Designing a minibinder against the enamine deaminase RidA

The target was RidA from Actinomycetes, possibly a single domain of it: MYLAGQCPVAADGSVAEGVLPQVDQVVANTAAALEFAGAEPADVVRTVVYVVTADRAVLSEVWDRLTGSEIGEAFTSASTLVGVAQLGFEGQLVELDVTAALD

The starting design was a 91-residue minibinder: SLYIRVTAGILFNIDGKELAGIEIEFRTPNMTVRAYIFFDASEEEPYLLIIIEYDKNGREVRVEERRFKRREDMRDAVQEIRREVEASASQ

The site combined the edge of a target sheet with the face of a helix. The binder's first strand paired with the backbone of target V98, A100 and L102, while its sheet and helix gathered around target A33, E35, F36 and A37. All structures were predicted, and every binding outcome was computed from them rather than measured.

The first trial made the edit S90N, near the end of the binder's helix, and predicted affinity was about the same. Neither serine nor asparagine kept a steady contact with the target, so the starting design stayed.

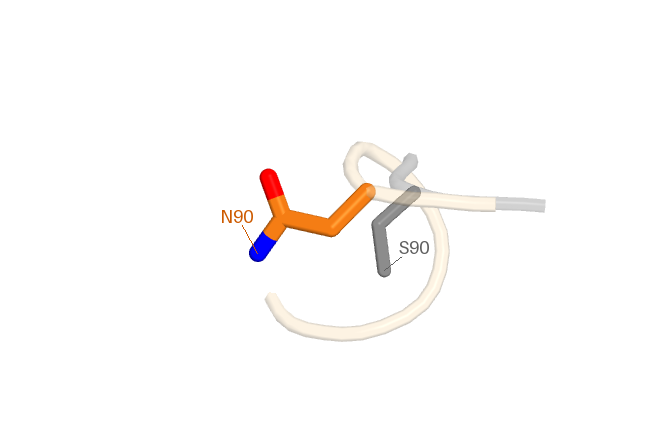
S90N, with no target residue near enough to draw; in the close-ups the old side chain is gray, the new one orange and target residues blue. In every panel, a dashed line is a polar contact in that particular model; the text follows the consensus of the predictions, so the two can differ.

R34T, in the binder's fifth strand, also left the ranking about where it was. It removed a positive charge, but neither side chain engaged the target steadily, which probably explains the indifference. The edit was not kept.

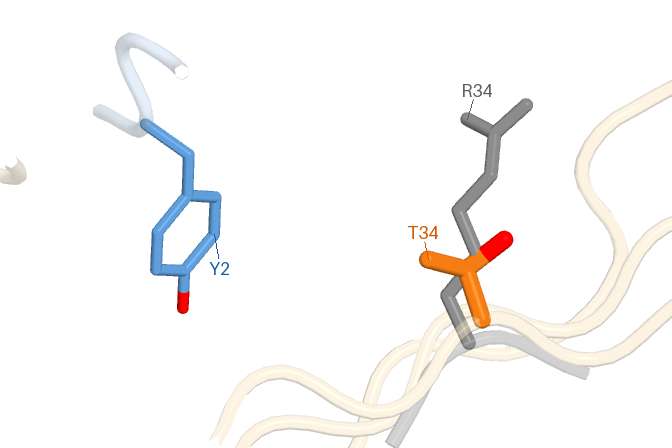
R34T, shown with target Y2.

Trial 3 tested F12M in the second strand, and the predicted effect was neutral. The binder's phenylalanine had rested on target Y2, whereas the flexible methionine lay against target M1. One hydrophobic contact seems to have stood in for another, and the starting design remained in place.

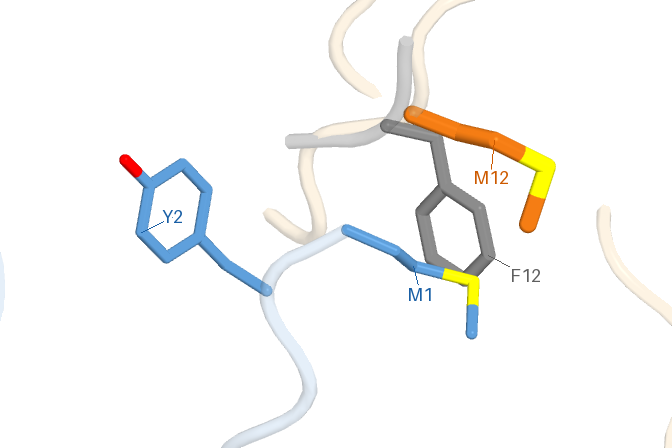
F12M beside target M1 and Y2.

Trial 4 combined V6F, F12M and I22L, and predicted binding was stronger. In the binder's first strand, V6 had touched target A33. The larger F6 also reached target L34, A37 and V98, keeping the backbone bond to V98 but losing one to target Q6. Binder L22, in a loop, added target N29 and A32 to the isoleucine's contacts with A33 and F36, while M12 again traded target Y2 for M1. Since F12M alone had been neutral, broader coverage of the target helix is the likelier cause, though the credit cannot be divided. This became the best design so far.

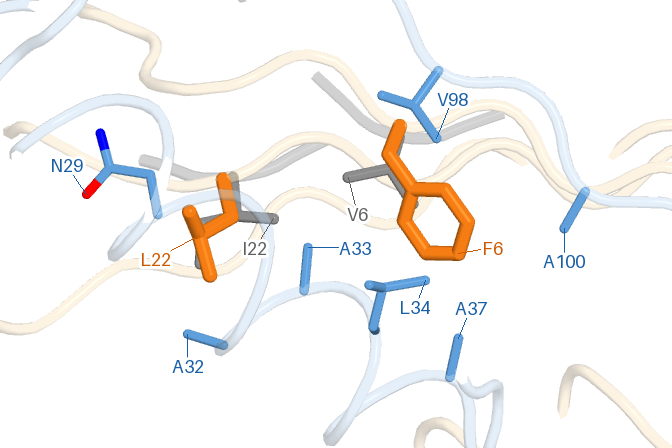
V6F and I22L among target N29, A32, A33, L34, A37, V98 and A100.

With I37P, in the fifth strand, the design ranked higher. Proline packed against target F36 just as isoleucine had, and binder I24 lost its contact with target A37. The contacts do not explain the gain, although proline's rigid ring may have favored a useful local shape. The edit was carried forward.

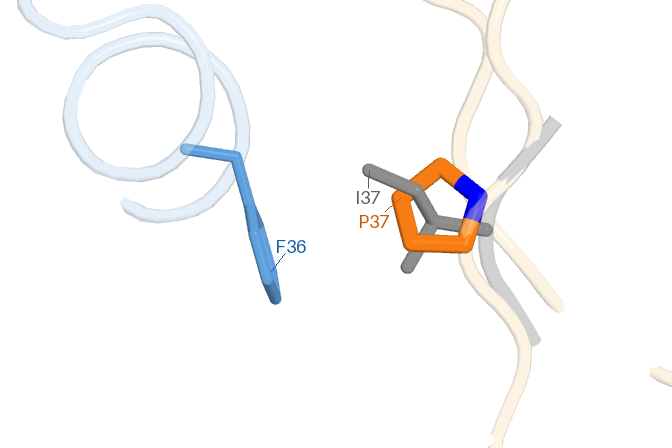
I37P next to target F36.

Trial 6 introduced E23Q, F26Y and R71H, and predicted affinity was much lower. On the binder's helix, R71 had formed a salt bridge with target E35 and leaned on target F36. The shorter, mostly uncharged histidine kept only the F36 contact. In the fourth strand, F26 had packed against target A37, which tyrosine only grazed, and binder position 23 was marginal before and after. The lost bridge and looser packing could both have contributed. All three edits were dropped.

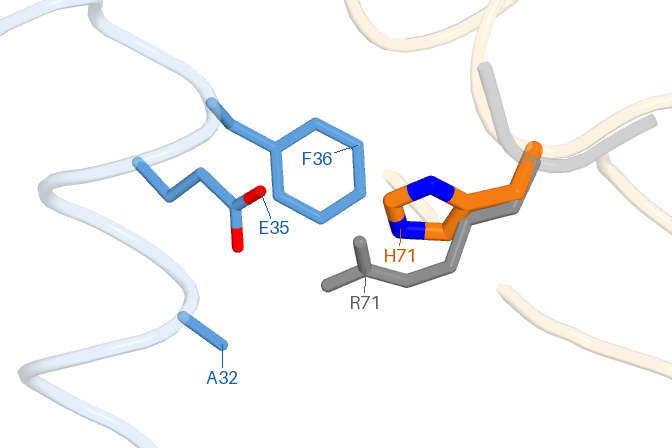
R71H with target A32, E35 and F36.

The predicted effect of G9E, in the loop after the binder's first strand, was strongly negative. Glycine had made a backbone hydrogen bond with target C7. Glutamate instead touched target V9 and hydrogen-bonded to target N29, while binder A20 came away from target A11. Glycine fits tight spaces and unusual backbone angles, and the new contacts apparently could not make up for losing it. G9 stayed.

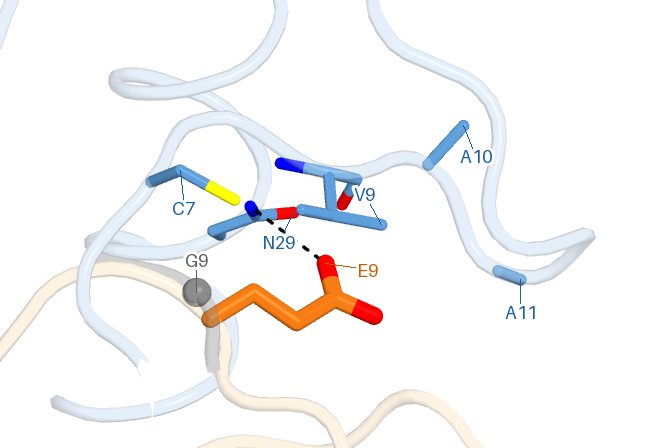
G9E near target C7, V9, A10, A11 and N29.

Trial 8 brought together I10T, L11R and L22Q, and the design ranked far lower. In the second strand, binder L11 had bonded to the backbone of target G5 and packed against target V9 and F89, but arginine kept only F89. Binder T10 took over the G5 bond and touched target A4 in place of Q6. Binder Q22 gained a hydrogen bond to the target N29 backbone but lost the leucine's contacts with A32 and F36. Making three hydrophobic positions polar probably cost too much packing, though no single edit can be blamed. None was kept.

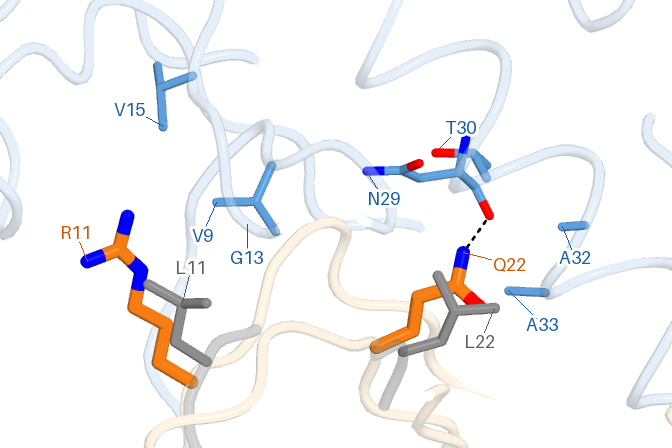
L11R and L22Q with target V9, G13, V15, N29, T30, A32 and A33.

Trial 9 paired F6I with I10V, and predicted affinity was higher. Binder I6 retained target A33, L34 and the V98 backbone bond, giving up packing on A37 and V98. Binder V10 rested on target L3, where isoleucine had touched Q6. Further along, binder M12 also met target L3, and binder N13 gained packing and a backbone bond with target Y2. The smaller, branched side chains, both well suited to strands, may have let the second strand settle against the start of the target chain. The pair entered the best design so far.

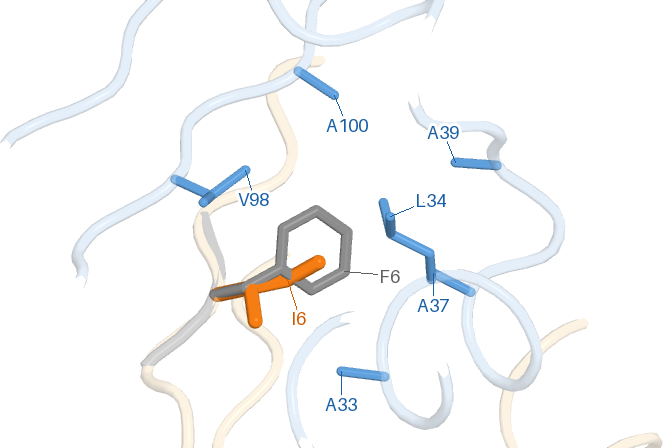
F6I among target A33, L34, A37, A39, V98 and A100.

P37S and Q79N together made predicted binding much weaker. Binder P37 had lain against target F36, which serine hardly reached. From the binder's helix, Q79 had hydrogen-bonded to the backbone of target E35 and F36 and touched G38. Asparagine, one carbon shorter, only brushed F36. Both edits plausibly loosened the hold on the end of the target helix, and both were discarded.

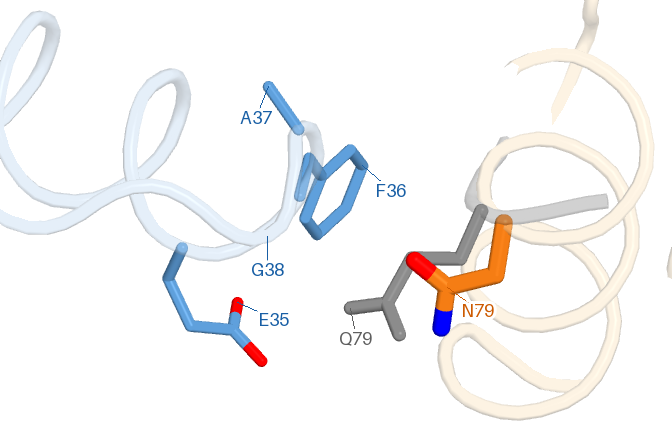
Q79N beside target E35, F36, A37 and G38.

Trial 11 tested A20E with F26L, and the predicted effect was sharply negative. In the third strand, binder A20 had nestled against target V9 and A11, whereas glutamate made only glancing contact with V9 and A10. Binder L26 had no steady partner, leaving behind the phenylalanine's contact with target A37. A charge facing a nonpolar loop, the loss of the ring's reach, or both could account for the decline. Neither edit was retained.

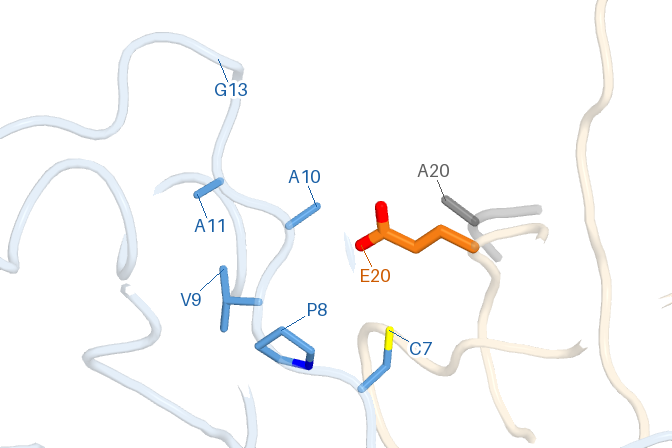
A20E facing target C7, P8, V9, A10, A11 and G13.

G9Y ranked far lower than the best design so far. Tyrosine packed against target C7 and V9, but the glycine's backbone bond to C7 disappeared. So did the hydrogen bonds from binder A8 to target N29 and from binder N13 to target Y2. Since both an acid and an aromatic had fared badly here, the likely problem was accommodating a sizable side chain in this loop. Glycine was kept.

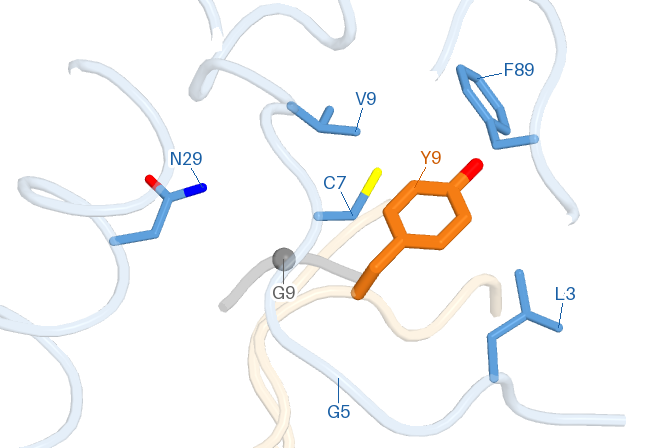
G9Y with target L3, G5, C7, V9, N29 and F89.

Y3F, in the first strand, left predicted affinity essentially unchanged. Both rings lay against target A101, suggesting that the hydroxyl of binder Y3 contributed little. The edit was not adopted.

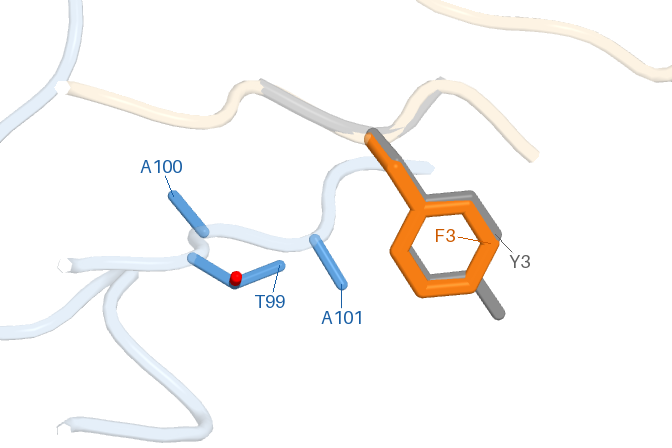
Y3F alongside target T99, A100 and A101.

Trial 14 combined I6A, L22I and E84R, and predicted binding was far weaker. The binder shifted on the target. Its A6 left target A33, L34 and V98 and paired with the backbone of target Y2 and A4, while binder L2 lost its bond to target L102. Binder I22 held only target A32 and A33, and helix position 84 had no steady contact in either form. Shrinking the side chain at binder position 6 may have freed the first strand to move, but this trial did not isolate it. The edits were set aside.

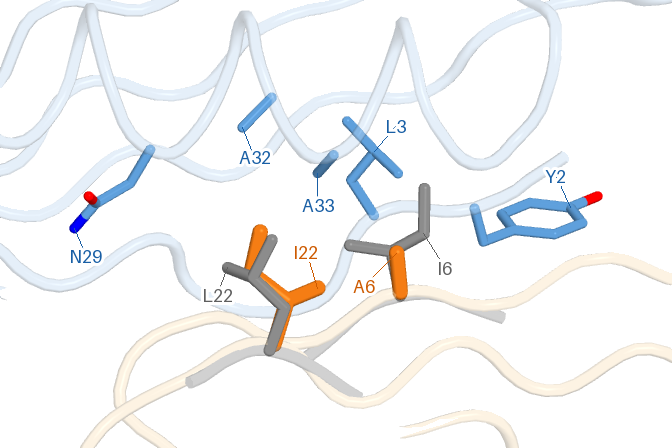
I6A and L22I with target Y2, L3, N29, A32 and A33, the old binder laid onto the new pose.

For A8L, in the loop beside binder G9, predicted affinity was much lower. Alanine had touched target V26 and made a backbone hydrogen bond to N29. Leucine packed more widely, against target V26, N29, T30 and L96, and bonded to the C7 backbone instead. However, the binder's second strand lost the backbone bonds from L11 to target G5 and from N13 to target Y2. The extra bulk seems to have gained local packing at the expense of strand pairing, so alanine stayed.

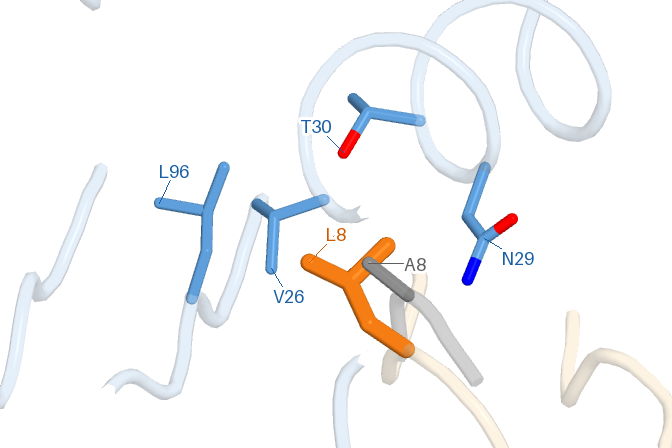
A8L among target V26, N29, T30 and L96.

The predicted effect of I6S was negative. Serine preserved the backbone bond to target V98 but lost the isoleucine's packing on target A33 and L34. New contacts elsewhere, including a backbone bond between binder A8 and target L96, did not compensate. Binder position 6 thus appeared to need a hydrophobic side chain large enough to reach the target helix, and I6 remained.

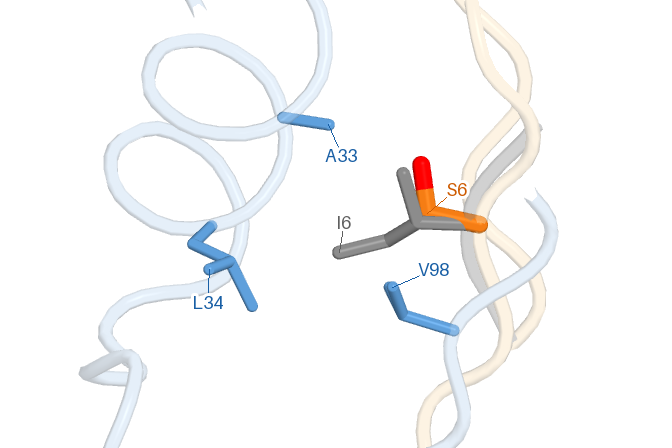
I6S near target A33, L34 and V98.

With F26L and R71F, the design ranked far lower. Binder F26 had contacted target A37, and binder R71 had engaged target E35 and F36. The variant could not be placed on the target with confidence, so its contacts are unknown. Phenylalanine cannot form a salt bridge, and both positions had been altered in earlier poor variants, but neither was tested alone. These edits were dropped.

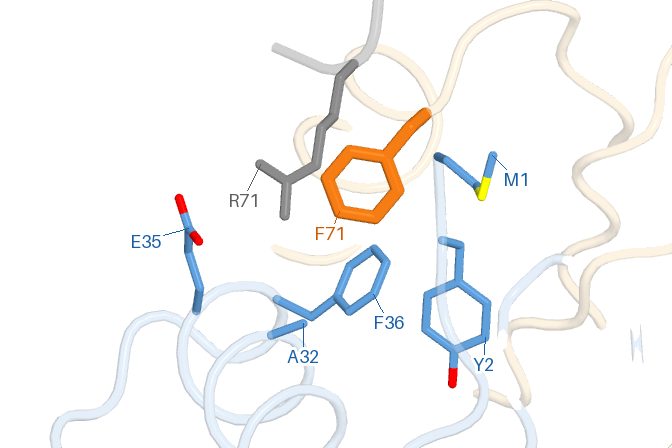
R71F with target M1, Y2, A32, E35 and F36.

Trial 18 made G9Y, N13V and E65F, and predicted binding was much weaker. Binder Y9 again packed against target C7 and V9, its backbone now bonding to target G5 instead of C7. Binder V13 lost the asparagine's hold on target Y2, and binder L11 lost its backbone bonds to target A4 and G5. Position 65, in the binder's seventh strand, had no steady contact before or after. G9Y had caused a large drop alone and may have been enough here. None of the edits was kept.

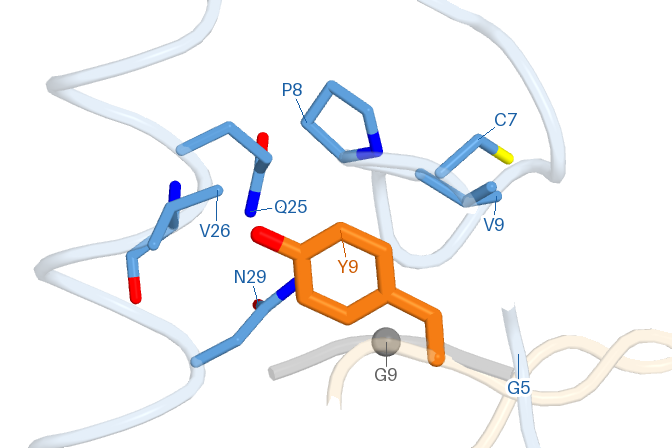
G9Y among target G5, C7, P8, V9, Q25, V26 and N29.

The overall best design came from trial 9 and differed from the start by V6I, I10V, F12M, I22L and I37P. It ranked far higher than the starting design, and its interface was predicted with confidence. Its sequence was: SLYIRITAGVLMNIDGKELAGLEIEFRTPNMTVRAYPFFDASEEEPYLLIIIEYDKNGREVRVEERRFKRREDMRDAVQEIRREVEASASQ

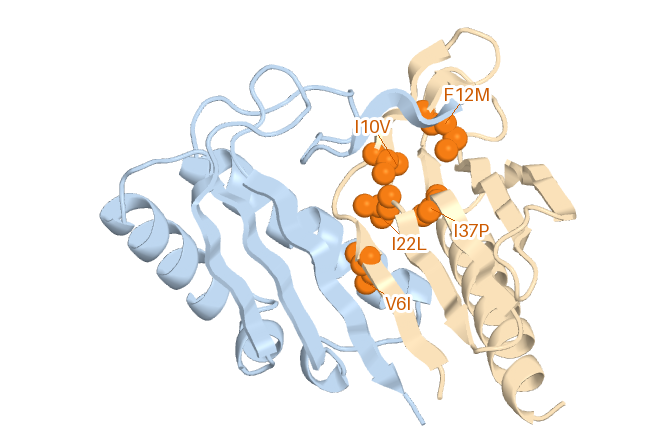
The final complex, with the target pale blue, the binder pale orange and side chains that differ from the start as orange spheres.

The predictions favored backbone pairing along two stretches of the target: binder L2, I4 and I6 with target L102, A100 and V98, and binder L11 and N13 with target A4, G5 and Y2. The connecting loop did best with small A8 and G9. Binder position 6 favored a substantial hydrophobic side chain against target A33 and L34, with isoleucine in the best combination. The best design also placed nonpolar V10 and M12 on target L3, and L11 and A20 on target V9.

At the target helix, the favored arrangement surrounded F36 with binder L22, I24, P37, M74 and V78, and set binder F26 against target A37. Long polar side chains completed it, with binder R71 and R75 bridging to target E35, and binder Q79 and R82 bonding to the backbone at the helix end. Much of this evidence came from combined edits, and several of these residues were never varied. The predictions argued against bulk at binder positions 8 and 9, tiny side chains at 6, polar replacements in the hydrophobic patches, and shortening the residues that reached target E35. Added contacts were a poor bargain when they came at the cost of backbone pairing.